Scientist: This site offers strands where greasy side chains lie among glutamates and glycines, so a binder has to cover nonpolar surface without leaving charges or backbone groups unpaired. The target is a DUF7683 domain-containing protein from Enterobacterales.

Target sequence: MIIYSVELFDKHTEMLKSEIEIPKEKVHEVSKIMGWSSDAERAFLNGIAGFNVNIEQAKSLETLLGKKFYASDLIIQISGGEVQ

Starting nanobody: QVQLQESGGGLVQPGGSLRLSCAASGFEIERSYVNWVRQAPGEGREWVSSIRGLTGFIYYADSVKGRFTIARDNVKNTLYLLMDSLKSDDTAVYYCARSGPGDFEPGAPIISWGQGTQVTVSS

Computed backbone of the complex, before any changes:
Amino acid sequence: MIIYSVELFDKHTEMLKSEIEIPKEKVHEVSKIMGWSSDAERAFLNGIAGFNVNIEQAKSLETLLGKKFYASDLIIQISGGEVQ
Amino acid sequence: QVQLQESGGGLVQPGGSLRLSCAASGFEIERSYVNWVRQAPGEGREWVSSIRGLTGFIYYADSVKGRFTIARDNVKNTLYLLMDSLKSDDTAVYYCARSGPGDFEPGAPIISWGQGTQVTVSS
């Protein structure tokens, strides 16, 4: 099963602080926010890609997901992967 | 501070199985990107498998898909690699490694390495 998440890392320690799940049905809108090619979107859907998220993309993702998570002391990534 | 200690390597015949373990200290494996990487004699390091994040995303190199299984025990802070259907090409020193945040690609920055455990598959 493939799960998708926004991943929030502490800039200083580089340790994962928290994750926010992205529903699969929202991935197309995420792709628009991220500006992905169709190849990049497919790789993300297949759980083999991850991407850095800039502040503008983060703010758009907050609106899409209905959750506030941005802070300037975070490294923000978005990825998908298989889970057991 | 950060320590990674591999164990479970050994000599097996082709088709055999081994389970590798990596005891981690100084960080929480469930909050990190942790990896198995191997190095065959006379070759560079080859990424094998990773498990990442609280969700536990799992990734395998094509060369090991369907034969190897990565797992972790977050209570024991221990990473595992279950290796089945071993081939002579799997002969290598296997390292447990912690990487930082970054794109998924071979050679992602490794920030901590274990000492390695030898796996030898005699043909």
């Amino acid at each position: 099963m493939i799960i998708y998440s926004v991943e929030l890392f502490d800039k200083h320690t580089e340790m994962l602080k928290s994750e926010i799940e992205i529903p699969k049905e929202k991935v197309h809108e995420v792709s628009k926010i991220m500006g992905w090619s169709s190849d990049a979107e497919r790789a993300f859907l297949n759980g083999i890609a991850g991407f850095n998220v800039n502040i503008e993309q983060a703010k758009s993702l907050e609106t899409l997901l209905g959750k506030k998570f941005y802070a300037s002391d975070l490294i923000i990534q978005i990825s998908g992967g298989e889970v057991q | 501070q950060v320590q990674l200690q591999e164990s479970g390597g050994g000599l097996v015949q082709p088709g055999g199985s081994l389970r590798l373990s990596c005891a981690a200290s100084g960080f929480e494996i469930e909050r990190s990107y942790v990896n198995w990487v191997r190095q065959a004699p006379g070759e560079g390091r080859e990424w094998v498998s990773s498990i990442r994040g609280l969700t536990g995303f799992i990734y395998y190199a094509d060369s090991v898909k369907g034969r190897f299984t990565i797992a972790r025990d977050n209570v024991k802070n221990t990473l595992y690699l279950l290796m089945d259907s071993l081939k002579s090409d799997d002969t290598a020193v296997y390292y447990c490694a912690r990487s930082g945040p970054g794109d998924f690609e071979p050679g992602a920055p490794i920030i901590s390495w274990g000492q390695g455990t030898q796996v030898t598959v005699s043909s």

Where does the nanobody sit?

Colleague: Numbering runs sequentially along each chain, with no antibody scheme. The binder's CDR1 loop meets target Met15 to Lys17, CDR2 lies across the strands carrying target Glu7, Glu19 and Gly81, and CDR3 reaches target Phe9, Gly50 and Gln77. All structures and binding effects here are computed estimates that only experiments could confirm.

Scientist: Does Tyr33Ile in CDR1 leave binding intact?

Colleague: Yes, and it greatly improves predicted binding. Tyr33 has no steady contact, whereas Ile33 rests against target Phe9. The compact, branched hydrocarbon probably fits better beside that ring. This variant becomes the current lead.

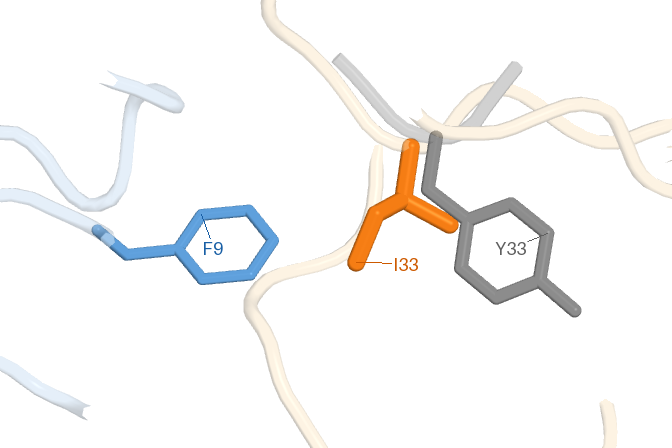
Tyr33Ile beside target Phe9, with the old side chain gray, the new one orange and target residues blue. In every panel, a dashed line is a polar contact in that particular model; some don't hold up in repeat predictions, and the text doesn't count them.

Scientist: Is the CDR2 variant Gly53Arg, Gly56Glu and Phe57Tyr an improvement over the current lead?

Colleague: No, it's predicted to be a big step backward, with no reliable pose. Phe57 normally covers target Ile3, Ser5, Ser79 to Gly81 and Val83, while both binder glycines only graze the target. Crowding is plausible, but no single swap can be blamed.

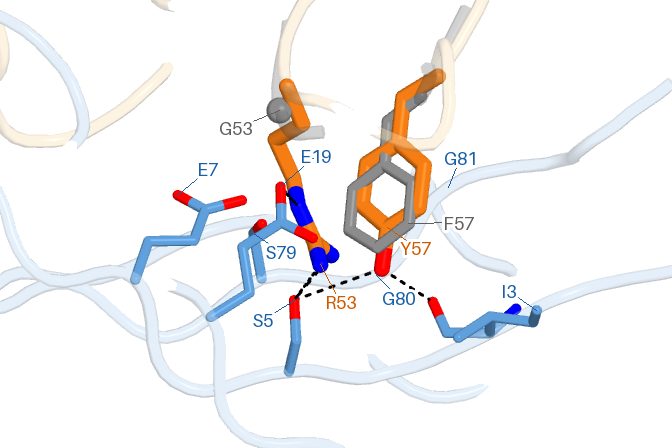
Phe57Tyr and Gly53Arg with target Ile3, Ser5, Glu7 and Glu19.

Scientist: Would Gly53His, Phe57Met and Tyr59His disrupt binding?

Colleague: Yes, severely, by prediction. The variant cannot be placed with confidence. It enlarges Gly53 and replaces both the Phe57 ring and Tyr59, which hydrogen-bonds to the backbone of target Gly80, so the cause is unresolved.

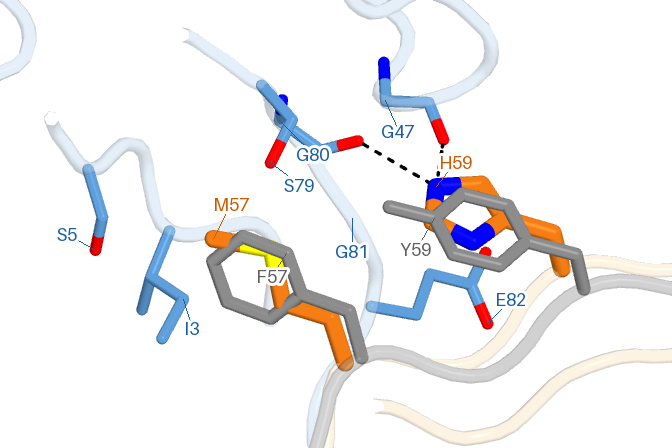
Phe57Met and Tyr59His near target Ile3, Gly80 and Gly81.

Scientist: Rate Arg31Trp, Gly56Ile and Pro101Lys, one in each CDR, as positive, negative or null for affinity.

Colleague: Strongly negative, the prediction says, and no dependable pose emerges. In the current lead, Arg31 bonds to the backbone of target Leu16 and Lys17, and Pro101 nestles against target Phe9, Glu14 and Ile75. Either loss, or bulk at binder position 56, could contribute.

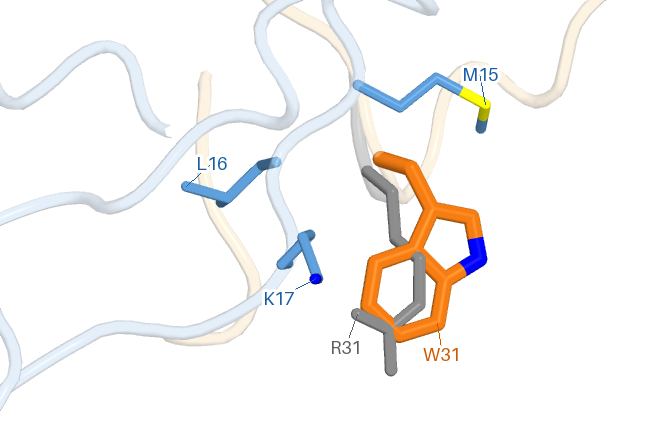
Arg31Trp beside target Met15, Leu16 and Lys17.

Scientist: Does Arg31Tyr alone lose or gain affinity?

Colleague: It loses a great deal of predicted affinity. Tyrosine keeps the backbone-to-backbone bond with target Leu16, but gives up arginine's packing there and its additional bonds to the Leu16 and Lys17 backbone. In this background, nothing appears to compensate.

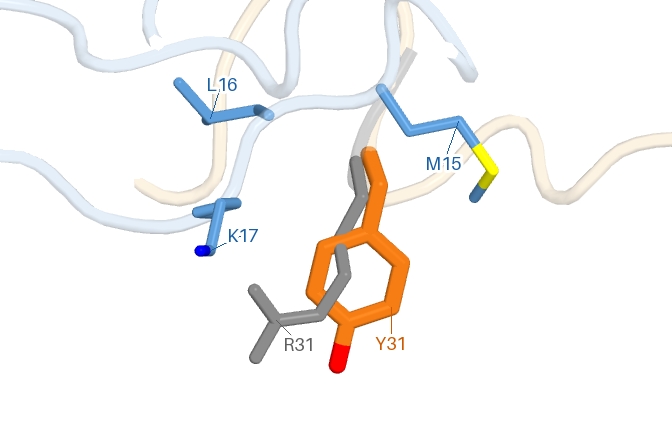
Arg31Tyr with target Met15, Leu16 and Lys17.

Scientist: Does binding survive Leu54Asn in CDR2?

Colleague: No, modelled binding is badly impaired and the pose becomes uncertain. Leu54 leans on target Leu16 and Glu19, with its backbone bonded to Glu19. Asparagine is similar in size but polar, so it probably cannot replace that greasy contact.

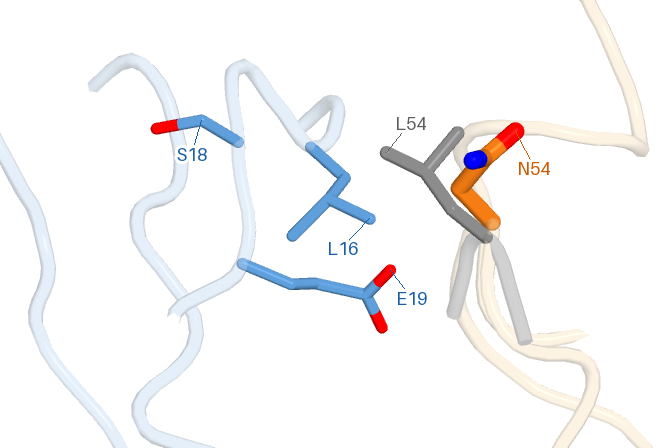
Leu54Asn near target Leu16, Ser18 and Glu19.

Scientist: Does Gly102His in CDR3 improve on the current lead?

Colleague: No, it's a predicted step backward. The Gly102 backbone hydrogen-bonds to target Gln77, which histidine merely brushes. A side chain here may prevent the close approach that bond needs.

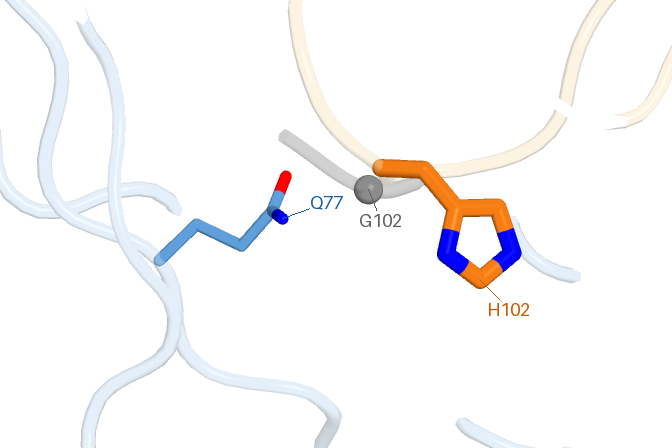
Gly102His beside target Gln77.

Scientist: Would Arg52Asn in CDR2 disrupt binding?

Colleague: Yes, heavy disruption is expected, without a trustworthy pose. Arg52 forms a salt bridge with target Glu7 and a hydrogen bond with target Gln77. Asparagine lacks the charge and probably the reach.

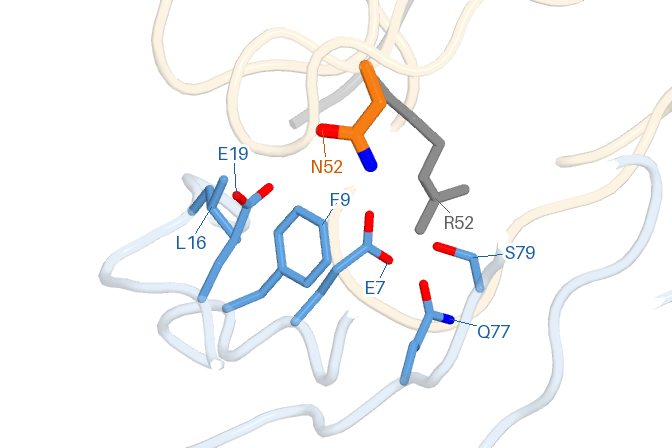
Arg52Asn, laid onto the earlier design's pose, with target Glu7, Gln77 and Ser79.

Scientist: How does Asp103Pro in CDR3 rate: positive, negative or null?

Colleague: Positive for predicted affinity. Asp103 only skims target Gly50, Phe51 and Asn52, whereas proline settles against them. Its ring may supply nonpolar surface and steady the loop. Neighbouring binder Phe104 shifts from target Ala49, Gly50 and Ser79 onto Ile48. The current lead now carries Tyr33Ile and Asp103Pro.

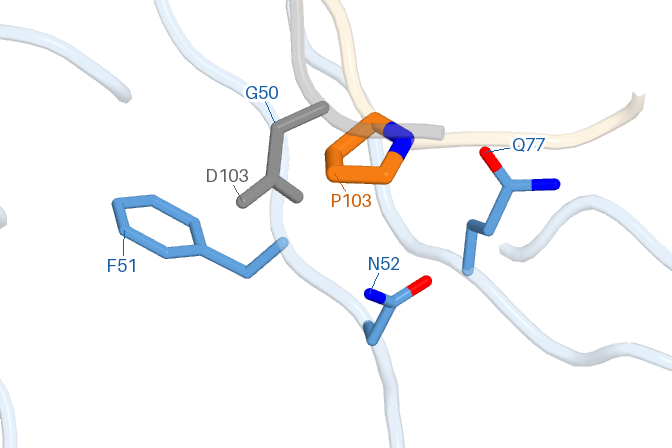
Asp103Pro with target Gly50, Phe51, Asn52 and Gln77.

Scientist: Does Thr55Gly in CDR2 gain or lose affinity against that lead?

Colleague: Computed affinity falls sharply. Thr55 bonds to target Glu19 through both backbone and side chain, and glycine keeps neither bond, perhaps leaving that carboxylate short of partners. Binder Pro103 also slips off target Gly50 and Phe51. New contacts from binder Arg98 to target Thr13 and binder Phe104 to target Ala49 apparently cannot compensate.

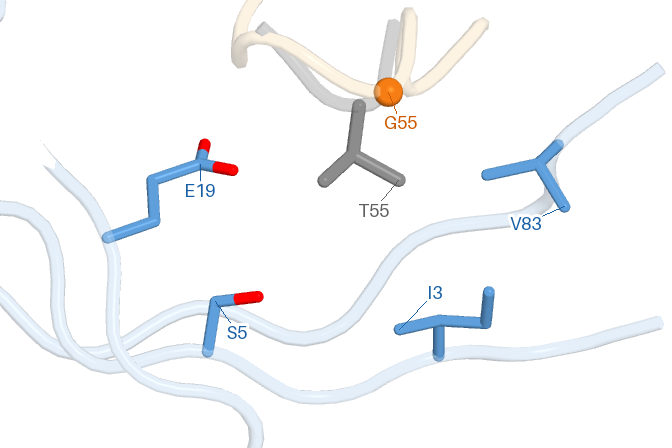
Thr55Gly near target Ile3, Ser5, Glu19 and Val83.

Scientist: Does Pro103Ile leave binding intact?

Colleague: No, it greatly impairs predicted binding. Isoleucine still meets target Gly50 and Phe51 but loses Asn52. That hardly explains so large a drop, which suggests that proline's backbone constraint matters.

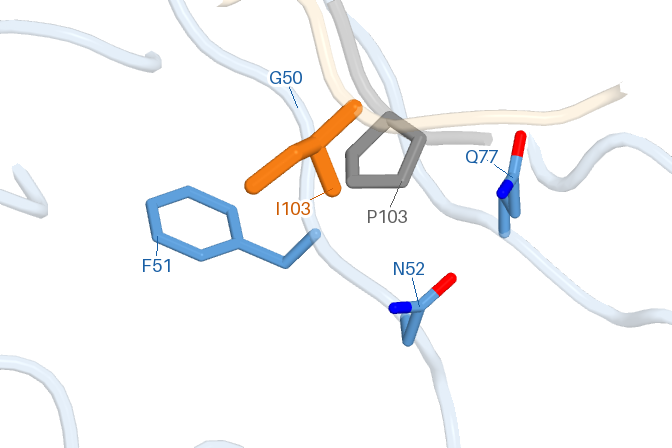
Pro103Ile beside target Gly50, Phe51 and Asn52.

Scientist: Are Glu28Thr and Arg31Tyr in CDR1, together with Phe57Ile, an improvement?

Colleague: No, they are a major predicted setback, with no settled pose. They put at risk Glu28's contact with target Met15, Arg31's hydrogen bonds and Phe57's broad coverage of the strands. Those effects cannot be separated.

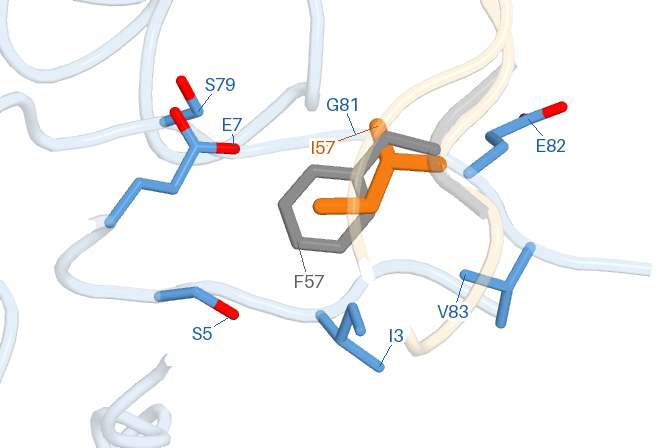
Phe57Ile with target Ile3, Ser5, Ser79, Gly81 and Val83.

Scientist: Would Glu28Lys and Phe57Tyr, with Arg98Tyr in CDR3, disrupt binding?

Colleague: Yes, modelled binding suffers badly. Beforehand, Glu28 touches target Met15, Phe57 covers the strands and Arg98 hardly reaches target Thr13 to Met15. With no credible pose for the variant, contacts cannot identify the cause.

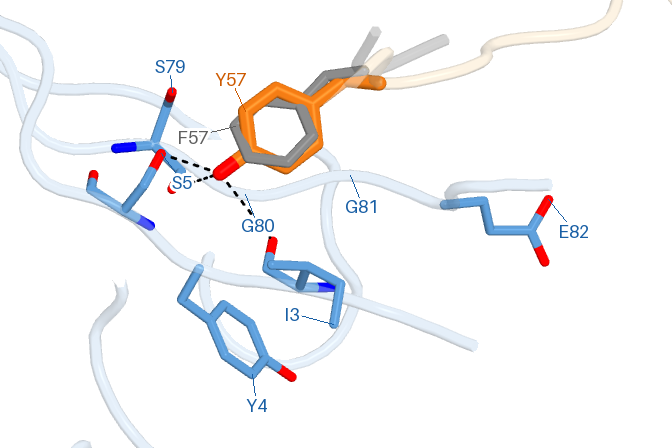
Phe57Tyr near target Ile3, Ser5 and Ser79 to Glu82.

Scientist: Rate Arg31Val, Arg52Lys and Phe104Tyr for affinity.

Colleague: Very negative, as computed. Val31 keeps its contact with target Met15 and backbone pairing with Leu16, but loses arginine's other bonds. Lys52 retains the salt bridge to target Glu7 while trading Gln77 for Ser79. Tyr104 adds target Ala49 to Ile48, and binder Pro103 leaves target Phe51 and Asn52. Preserving the salt bridge seems insufficient amid these changes.

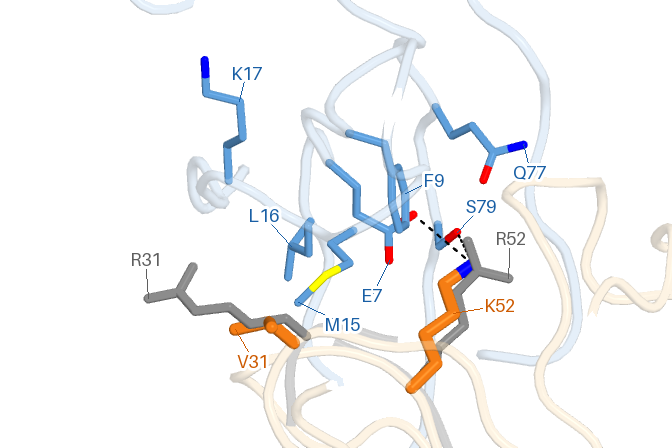
Arg31Val and Arg52Lys with target Glu7, Met15, Leu16, Gln77 and Ser79.

Scientist: Do Arg31Tyr and Phe57Arg, with Glu105Phe in CDR3, lose or gain affinity?

Colleague: They gain predicted affinity. Where Phe57 offers only packing, Arg57 forms salt bridges with target Glu7 and Glu19, hydrogen-bonds to Ser5 and Ser79, and still touches Gly81. Tyr31 keeps only backbone pairing with target Leu16, and binder position 105 has no steady contact before or after.

Elsewhere, binder Thr55 exchanges its bonds to target Glu19 for contact with Ile3. Binder Ile58 and Tyr59 gain packing against target Glu82 and Gly80 respectively, while binder Pro103 loses target Gly50. Since Arg31Tyr alone hurts an earlier lead, Arg57 plausibly drives the gain, though it isn't isolated. All three swaps join the current lead.

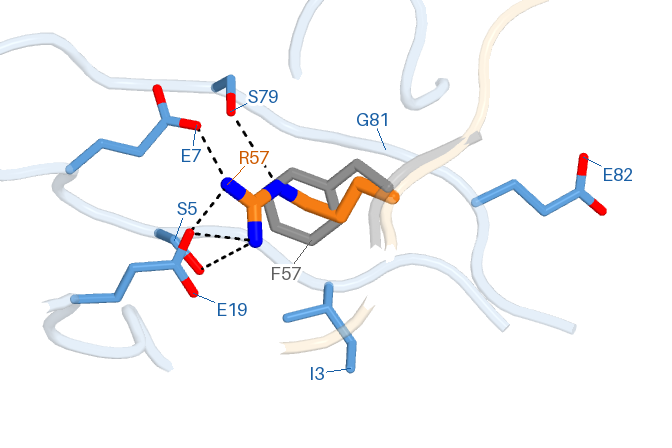
Phe57Arg among target Ser5, Glu7, Glu19, Ser79 and Gly81.

Scientist: Does Ser32Leu in CDR1, with Arg57Leu and Pro101Gly, leave binding intact?

Colleague: No, predicted binding is far weaker and the placement unreliable. Leucine cannot reproduce Arg57's salt bridges, and glycine removes the proline ring beside target Phe9. Ser32 only grazes target Met15, though enlarging it could also contribute.

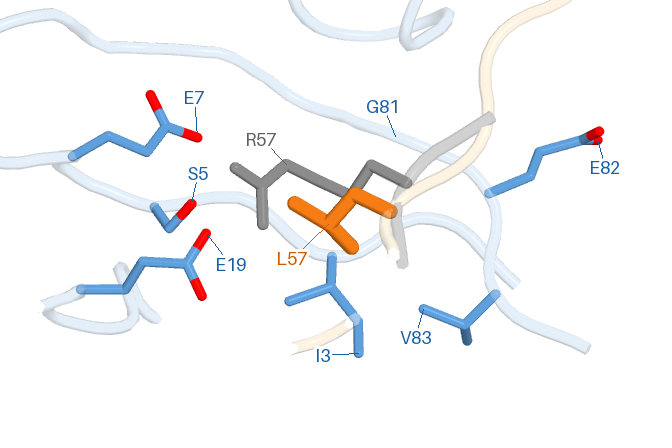
Arg57Leu near target Ser5, Glu7, Glu19 and Gly81.

Scientist: Is Pro101Trp alone an improvement?

Colleague: No, it's a large step backward in the prediction, with no convincing pose. Proline fits against target Phe9, Glu14 and Ile75. Tryptophan may be too bulky there, or the loop may need proline's shape.

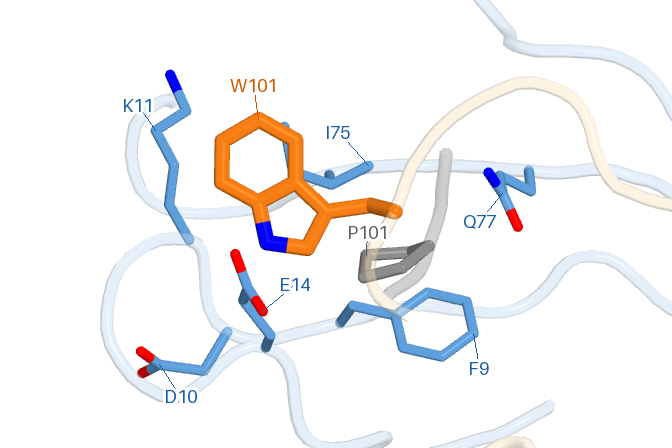
Pro101Trp with target Phe9, Glu14, Ile75 and Gln77.

Scientist: Would Leu54Lys, Tyr59Asn and Phe104Ile disrupt binding?

Colleague: Yes, severe disruption is predicted, and the pose is unresolved. In the current lead, Leu54 meets target Leu16 and Glu19, Tyr59 covers target Ile48, Gly80 and Gly81, and Phe104 lies against target Gly50 and Ser79. Flat rings often suit glycine-rich surfaces, so losing them may matter, but the individual costs are unknown.

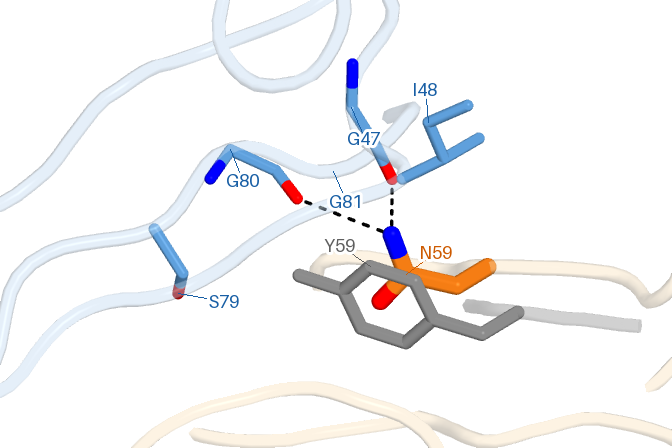
Tyr59Asn beside target Ile48, Gly80 and Gly81.

Scientist: Which design comes out best overall?

Colleague: The one carrying Arg31Tyr, Tyr33Ile, Phe57Arg, Asp103Pro and Glu105Phe. It has a confidently modelled interface and is predicted to bind far better than the start.

Final sequence: QVQLQESGGGLVQPGGSLRLSCAASGFEIEYSIVNWVRQAPGEGREWVSSIRGLTGRIYYADSVKGRFTIARDNVKNTLYLLMDSLKSDDTAVYYCARSGPGPFFPGAPIISWGQGTQVTVSS

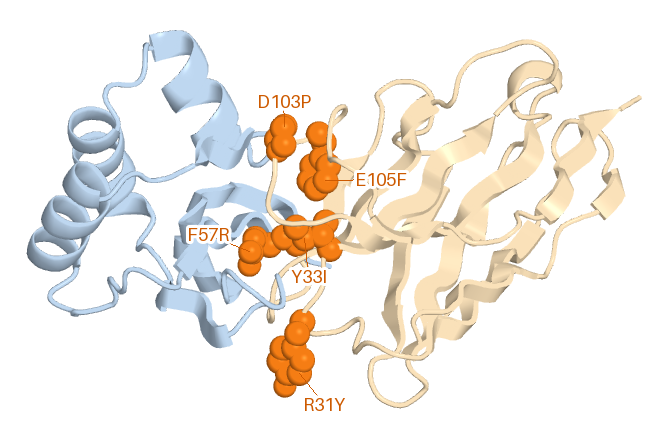
The final complex, with the target pale blue, the binder pale orange and side chains that differ from the start as orange spheres.

Scientist: So what does this target want from a binder?

Colleague: The predictions favor long, positively charged side chains facing target Glu7 and Glu19: Arg52 and, on evidence from a combined variant, Arg57. Around them they favor compact nonpolar residues, with Ile33 and Pro101 against target Phe9, Leu54 against target Leu16, and proline at binder position 103. The binder's Tyr59 and Phe104 rings cover target glycines, while its backbone at positions 31, 54, 58 and 102 bonds to target Leu16, Glu19, Glu82 and Gln77 respectively.

They argue against bulk at binder positions 101 and 102, a polar residue at 54, a short neutral one at 52, glycine at 55, and giving up Arg31 without a gain elsewhere. Enlarging binder Gly53 or Gly56 also warrants caution, although those swaps appear only in combinations.